The target was a bacterial FAS1-like dehydratase domain-containing protein.

Target sequence: MATEEEITYDRSQLGVEHHIGTFPITREMILDFAKSTAETNPLYCDEEQARAFEYGSLIAPPTLCNIFVDGLKRPDIKLTFGDVGLFASQAIENVSPIRPGDTLEAKTYLKEVYEKTGRSGKMVFVVWETRFTNQHGDTAVFVRDSFVRRNNPKK

Starting binder sequence: MRARAEAEYEEIDDDTVLVRIIVRISDRGDGSRSRERAKTVRIIVPYDDNFKLLISRLMQKAYREILE

Predicted complex (target, then binder):
Amino acid sequence: MATEEEITYDRSQLGVEHHIGTFPITREMILDFAKSTAETNPLYCDEEQARAFEYGSLIAPPTLCNIFVDGLKRPDIKLTFGDVGLFASQAIENVSPIRPGDTLEAKTYLKEVYEKTGRSGKMVFVVWETRFTNQHGDTAVFVRDSFVRRNNPKK
Amino acid sequence: MRARAEAEYEEIDDDTVLVRIIVRISDRGDGSRSRERAKTVRIIVPYDDNFKLLISRLMQKAYREILE
Repeated sequence: MATEEEITYDRSQLGVEHHIGTFPITREMILDFAKSTAETNPLYCDEEQARAFEYGSLIAPPTLCNIFVDGLKRPDIKLTFGDVGLFASQAIENVSPIRPGDTLEAKTYLKEVYEKTGRSGKMVFVVWETRFTNQHGDTAVFVRDSFVRRNNPKK
Repeated sequence: MRARAEAEYEEIDDDTVLVRIIVRISDRGDGSRSRERAKTVRIIVPYDDNFKLLISRLMQKAYREILE
């Protein structure tokens, strides 16, 4: 009996936290990132003006934590589908402000694995979420990276 | 205030991706005033080693545009 390709992965990894690192946040880091991303909002680029605003200090631009997830190596989940893996999407949820002097602890976990059938065939999406927590235990940011696996079309 | 930005991409060829960005802003502070605003930006950009930085710039631009 020929069987259709069974998609399996290590389900025990779902929700299991993997420590990525602990990242001190400096004013220089925030200002450099704001410059690199062409940010003009004084909250992110002008420490003196930012002190006069709602948060009382410079704060990180919404996407700062991409500098910590870029190139992140994730545990192998033993997925049995797909010749080709691609970065499919990213979601960033900002929960509380990130300030100079904060220390963020990052933990990543397999959030979801699901299938979709598109015009070019079956695709499997692997979703990893990284939670950044400050020194007070407050969640600052969730970064969710979705990767797609698919079979490489021949010819 | 909670703010969520999402970027999706589709590979067009070896060097080029189409990026679609959706930004949603939710003011869950008072619970009854949750609002979502979605903005889709369709652009074609080179896919290279600085892709995450480019995505960060695009998401921040969308944040700025949807907030005012």

All structures and effects described here were computed, and none was confirmed by experiment.

The first candidate carried Arg4Ile in the binder's first strand, and its predicted binding was about the same as the starting design's. Arg4 had placed a positive charge near the target's Arg144, whereas isoleucine rested against the target's Glu93. Removing a possible repulsion brought no evident benefit, so the starting design remained the baseline.

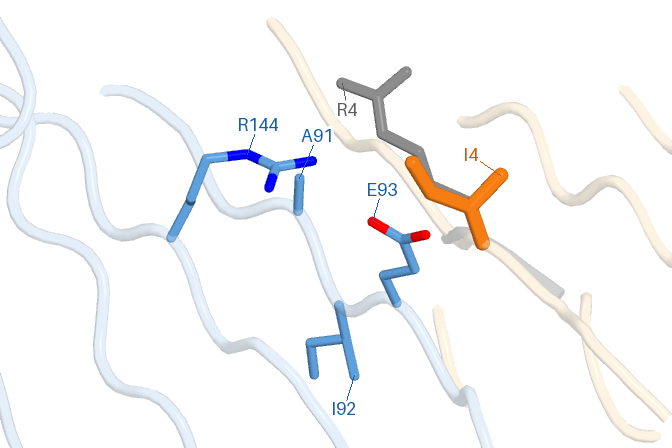
Arg4Ile near target Glu93 and Arg144, with the old side chain in gray, the new one in orange and target residues in blue. Only one of the repeated predictions is pictured each time, with dashes for its possible hydrogen bonds; a bond that most other predictions lack is treated as absent in the text.

Tyr9Lys, farther along that strand, also left predicted binding essentially unchanged. Like tyrosine, lysine lay against target Phe87, hydrogen-bonded to its backbone and paired backbone to backbone with target Ala88, although packing against Ala88 was lost. Strand pairing uses main-chain atoms, which may explain why so different a side chain was tolerated here. The edit was not kept.

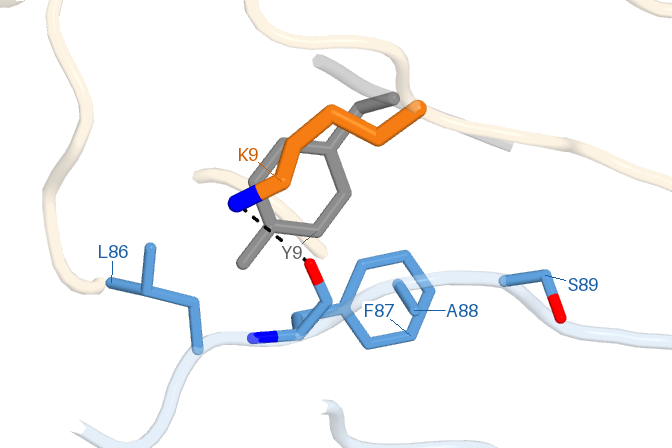
Tyr9Lys beside target Phe87 and Ala88.

The next candidate combined Glu11Leu in the strand with Arg57Ala in the binder's helix, and it was a far better predicted binder. Leu11 only grazed target Leu86, against which glutamate had packed, while Ala57 preserved the contact with target Thr37. Elsewhere, binder Lys52 reached target Asn66, binder Leu53 met target Thr37, and binder Arg64 hydrogen-bonded to target Thr40, though binder Met59 and Gln60 lost some packing. Trimming the long arginine may have let the helix settle differently, but neither edit was tested alone. Both were carried forward as the new baseline.

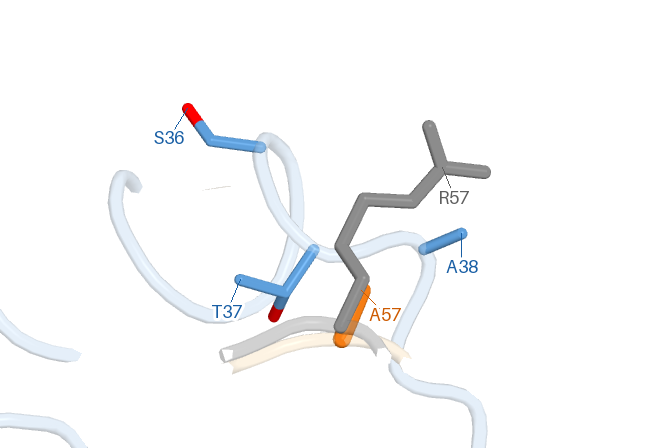
Arg57Ala beside target Ser36, Thr37 and Ala38.

With Arg64Asn in the helix, the design was predicted to bind much more weakly than this baseline. Arginine had packed against target Glu39, formed a salt bridge with it and hydrogen-bonded to target Thr40. Asparagine made hydrogen bonds to Glu39 and Asn41 in the same target loop, but a short, neutral amide apparently could not replace a long, positive side chain. The salt bridge from binder Lys52 to target Asp145 also disappeared.

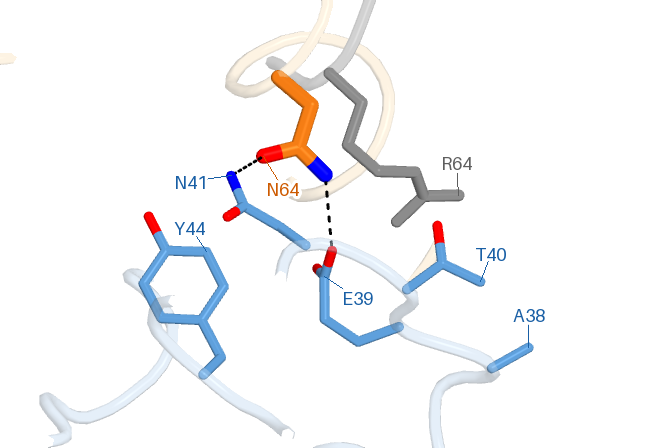
Arg64Asn with target Glu39, Thr40 and Asn41.

Glu6Leu in the strand and Leu53Asp in the helix together gave a far poorer predicted binder. In the baseline, Glu6 touched target Ala91, and Leu53 lay against Ser36 and Thr37 of a target helix. The candidate could not be placed reliably on the target, so its new contacts were unknown. Pushing a charged aspartate into a packed spot can be costly, but the effects of the two edits could not be separated.

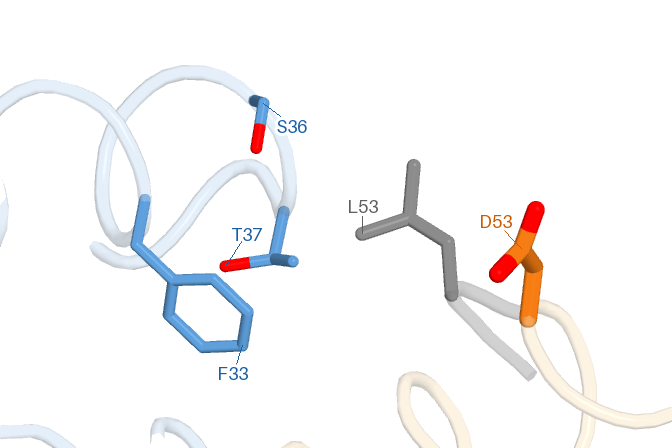
Leu53Asp with target Phe33, Ser36 and Thr37.

Met59Arg, in the helix, was predicted to bind more weakly. Arginine kept methionine's contact with target Thr63 and added a hydrogen bond to target Gln90. Nearby, however, binder Lys52 left target Asn66, Phe87 and Asp145 and formed a salt bridge with target Asp70. The extra positive charge may have displaced the lysine, costing more than the new hydrogen bond returned.

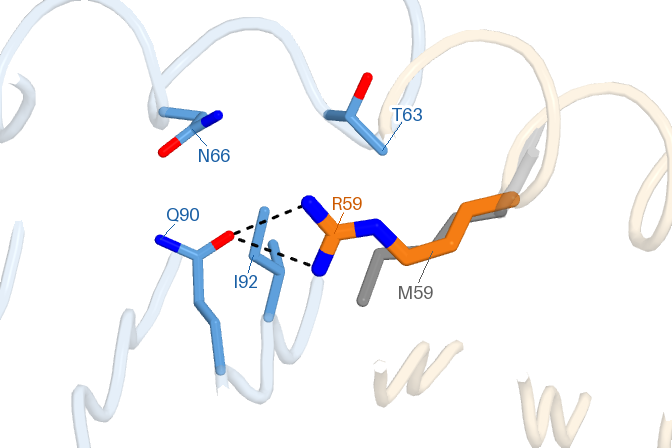
Met59Arg with target Thr63, Asn66 and Gln90.

The helix edit Gln60Glu produced a much poorer predicted binder. Glutamine had hydrogen-bonded to target Thr37, Glu39 and Thr63 while nestling against target Pro61 and Pro62. Glutamate still bonded to Thr63, but lost the other hydrogen bonds and brought a negative charge close to Glu39. The two side chains are nearly identical in shape, so the likely causes were repulsion and the loss of the amide's ability to donate hydrogen bonds.

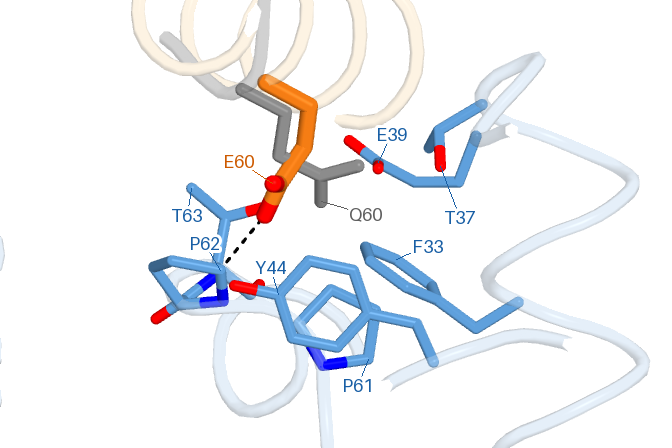
Gln60Glu among target Thr37, Glu39, Pro62 and Thr63.

A candidate with Tyr9Arg in the strand was predicted to bind far more weakly. Arginine retained the backbone pairing with target Ala88 and the packing against target Phe87 and Ala88, but lost the contact that tyrosine made with target Ser89 in this baseline. Binder Gln60 and Arg64 also lost some contact with the target. Because lysine had been tolerated here, albeit in the starting design, positive charge alone was an unconvincing explanation, and the contacts did not fully account for so large a drop.

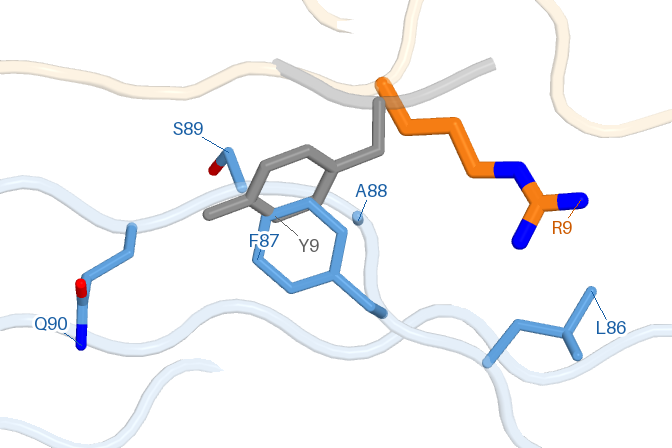
Tyr9Arg beside target Phe87, Ala88 and Ser89.

Lys52Arg, in the helix, made neither a better nor a poorer predicted binder. Arginine preserved lysine's packing against target Asp70 and Phe87 and its salt bridge to target Asp145. It added a hydrogen bond to target Asn66 and a salt bridge to Asp70, but also approached the positive target Arg74. These effects may have cancelled, and the baseline kept its lysine.

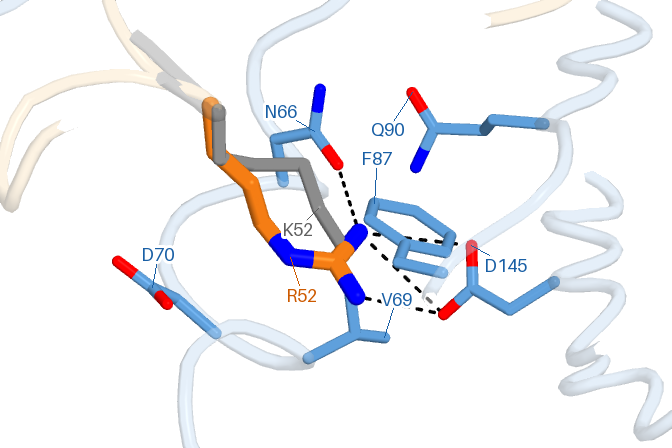
Lys52Arg among target Asn66, Asp70, Phe87 and Asp145.

Placing Arg4Trp in the strand yielded a far poorer predicted binder. In this baseline, Arg4 formed a salt bridge with target Glu93 despite lying near target Arg144. Tryptophan merely leaned on Glu93, and the binder's helix lost contacts with target Thr37 and Thr40. Since uncharged isoleucine had been tolerated in the starting design, the bulky ring may have been the problem, or the salt bridge may have mattered in the newer baseline.

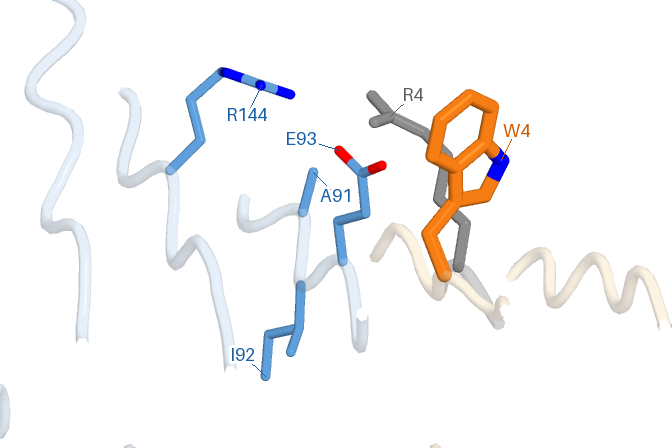
Arg4Trp near target Glu93 and Arg144.

Glu6Met in the strand, paired with Gln60Tyr in the helix, was predicted to bind much more weakly. No dependable arrangement of the complex emerged, leaving the fate of Glu6's contact with target Ala91 unknown. A large, rigid tyrosine would probably struggle to reproduce glutamine's hydrogen bonds to target Thr37, Glu39 and Thr63, although a contribution from Glu6Met could not be excluded.

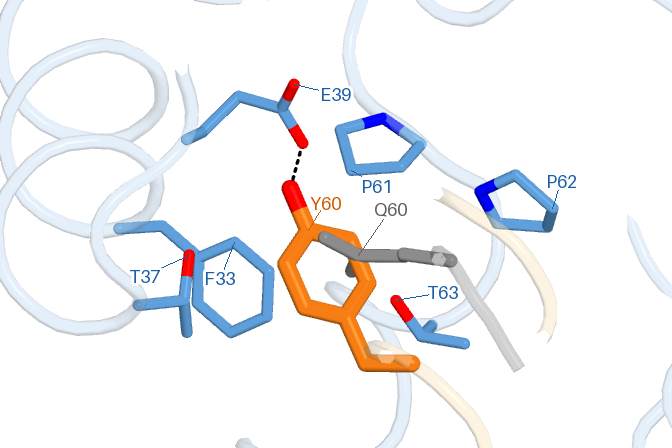
Gln60Tyr with target Thr37, Glu39, Pro62 and Thr63.

The strand edit Ala7Leu made the design a much poorer predicted binder. Alanine had paired through its backbone with target Gln90, but leucine paired with target Ala88 and packed against it and neighbouring Phe87. Binder Ala3 likewise moved from target Asn94 to Ile92, and binder Met1 took its former place. The strand had thus slipped by two residues, perhaps because the larger side chain fitted more easily beside Phe87 than at its original site.

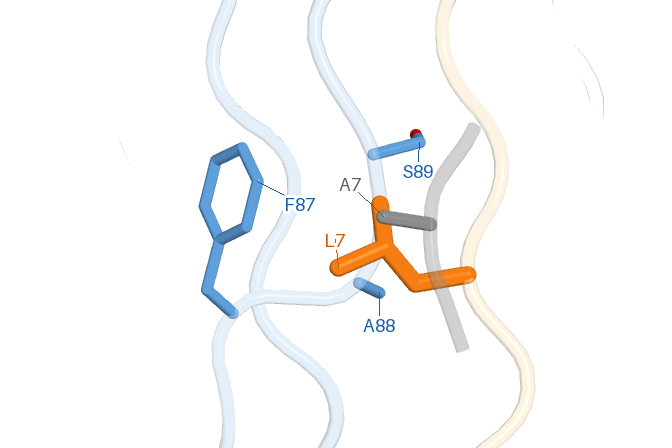
Ala7Leu with target Phe87, Ala88 and Ser89, the old binder overlaid on the new pose.

When the loop edit Asp14Glu was combined with Gln60Met in the helix, the candidate was predicted to bind far more weakly. Binder position 14 had no consistent contact with the target before or after. Methionine filled glutamine's site among target Thr37, Glu39, Pro61, Pro62 and Thr63, but made none of its hydrogen bonds. Although the edit was not isolated, this suggested that filling the space was insufficient without the polar bonds.

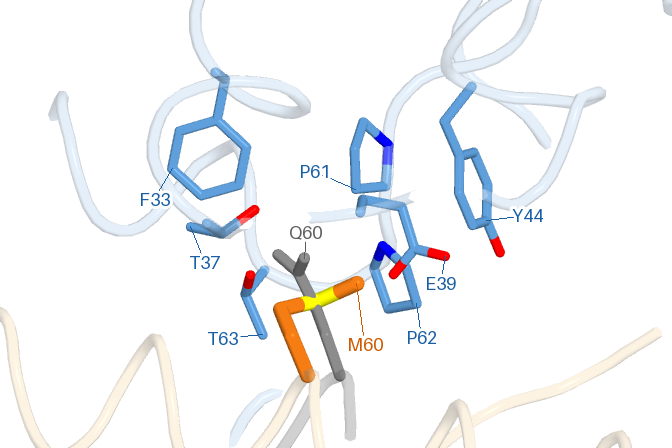
Gln60Met among target Thr37, Glu39, Pro61, Pro62 and Thr63.

Ala7Gln in the strand and Leu53Met in the helix gave a much poorer predicted binder. Gln7 maintained the backbone pairing with target Gln90, so a larger residue here did not always shift the strand. Met53 touched target Phe33 in place of Ser36 and Thr37, while binder Lys52, Ser56 and Arg64 lost contacts with target Asn66, Thr63 and Thr40, respectively. The helix may have been seated less well, but either edit could have been responsible.

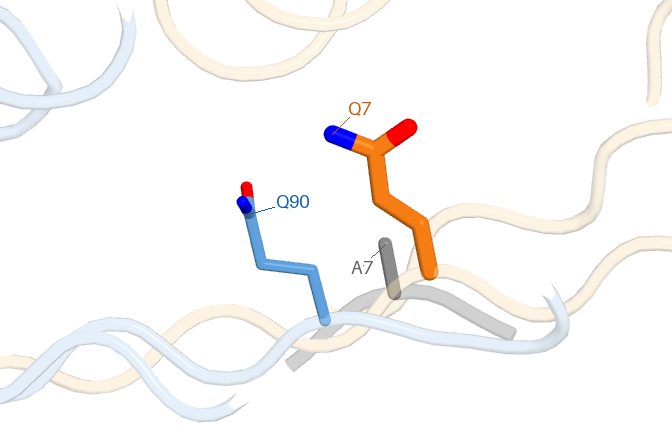
Ala7Gln beside target Gln90.

Asp14His, in a binder loop, was predicted to bind about as tightly as the baseline. Neither aspartate nor histidine made lasting contact with the target, which probably explained why the change in charge and shape mattered so little. The edit was not carried forward.

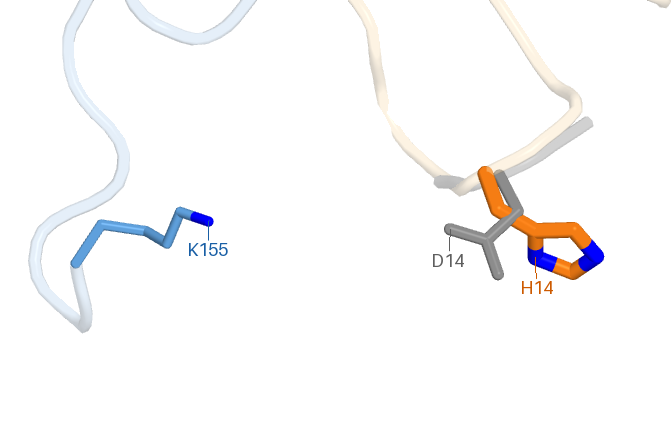
Asp14His with target Lys155.

Ala3Ile, near the beginning of the strand, resulted in a far poorer predicted binder. Alanine's backbone had paired with target Asn94, whereas isoleucine's paired with target Ile92. The binder shifted on the target, and its Tyr9 lost the backbone pairing with target Ala88 while gaining contact with target Leu86. Isoleucine generally suits strands, but here its branched bulk appeared to favor a different alignment, much as leucine had at position 7.

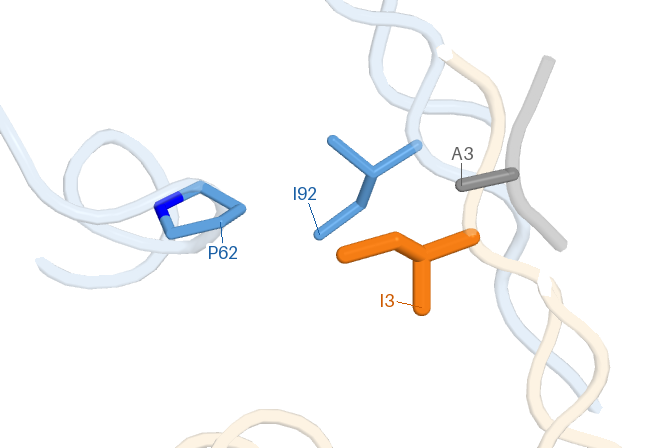
Ala3Ile with target Pro62 and Ile92, the old binder overlaid on the new pose.

With Tyr9Phe in the strand, the candidate was predicted to bind more tightly. Phenylalanine kept tyrosine's packing against target Phe87, Ala88 and Ser89, along with the backbone pairing to Ala88, while binder Glu6 lost touch with target Ala91. These contacts did not explain the gain, though a ring without a polar hydroxyl may have better suited the nonpolar surface around Phe87. The edit joined Glu11Leu and Arg57Ala in the baseline.

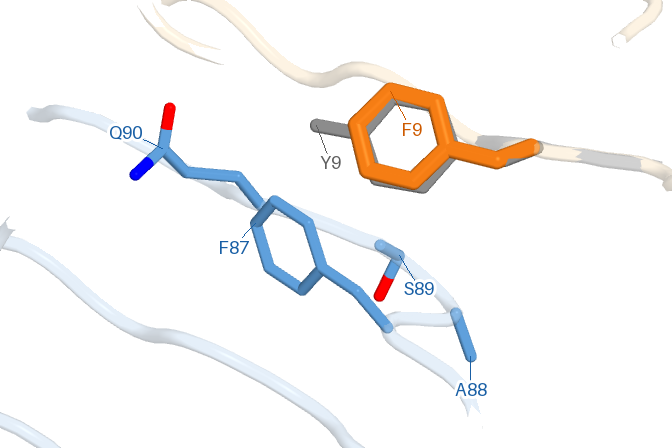
Tyr9Phe beside target Phe87, Ala88 and Ser89.

Glu10Met in the strand, together with Arg64Met in the helix, was predicted to bind much more weakly than the updated baseline. Neither residue at binder position 10 engaged the target consistently. Met64 lay against target Tyr44, giving up arginine's packing and salt bridge with target Glu39. The paired edits prevented a firm assignment, but the result agreed with Arg64Asn in pointing to the value of that charge pair.

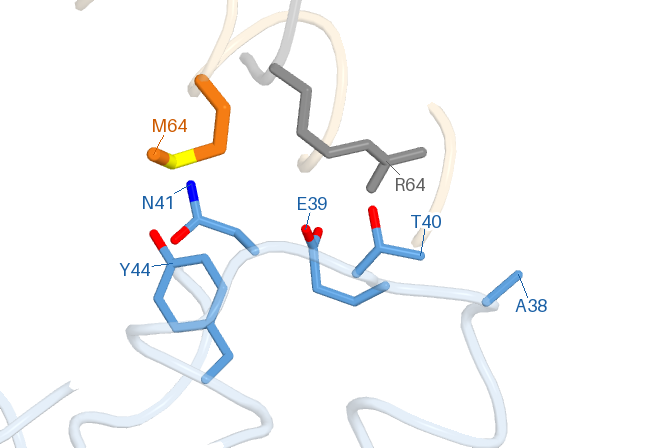
Arg64Met with target Glu39, Thr40 and Tyr44.

The best design overall carried Tyr9Phe, Glu11Leu and Arg57Ala, and it was a far better predicted binder than the starting design, with a confidently modelled interface.

Final binder sequence: MRARAEAEFELIDDDTVLVRIIVRISDRGDGSRSRERAKTVRIIVPYDDNFKLLISALMQKAYREILE

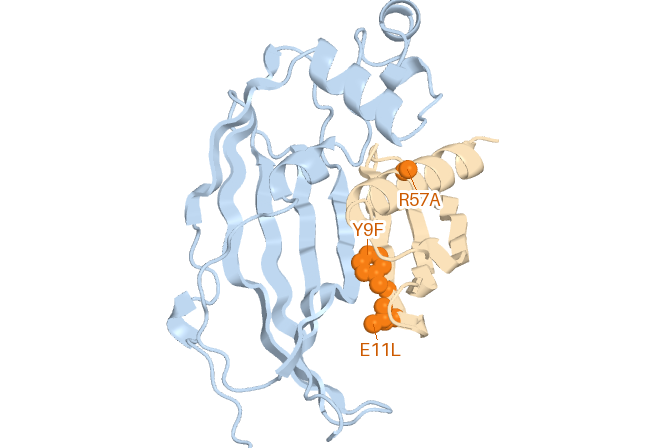
The whole final complex, with the target in pale blue, the binder in pale orange and the side chains changed from the start as orange spheres.

Taken together, the predictions favored a binder that held this target with both a strand and a helix. In the strand, binder positions 3, 5, 7 and 9 paired through their backbones with target Asn94, Ile92, Gln90 and Ala88. Small alanines were preferred at positions 3 and 7, and phenylalanine was the best residue tried at position 9, beside target Phe87. Binder Arg2 and Arg4 complemented the negative charge of target Glu93.

In the helix, the predictions favored a neutral glutamine amide at position 60 to bond with target Thr37, Glu39 and Thr63, and a long, positive arginine at 64 to pair with Glu39. Binder position 52 accepted either lysine or arginine, while Leu53 and Met59 supplied nonpolar packing. Alanine at 57 was favored in combination with leucine at 11. The changes to avoid were bulky residues that shifted the strand, tryptophan at 4, arginine at 9 or 59, a negative charge facing target Glu39, and added contacts that came at the expense of those made by binder Gln60 and Arg64.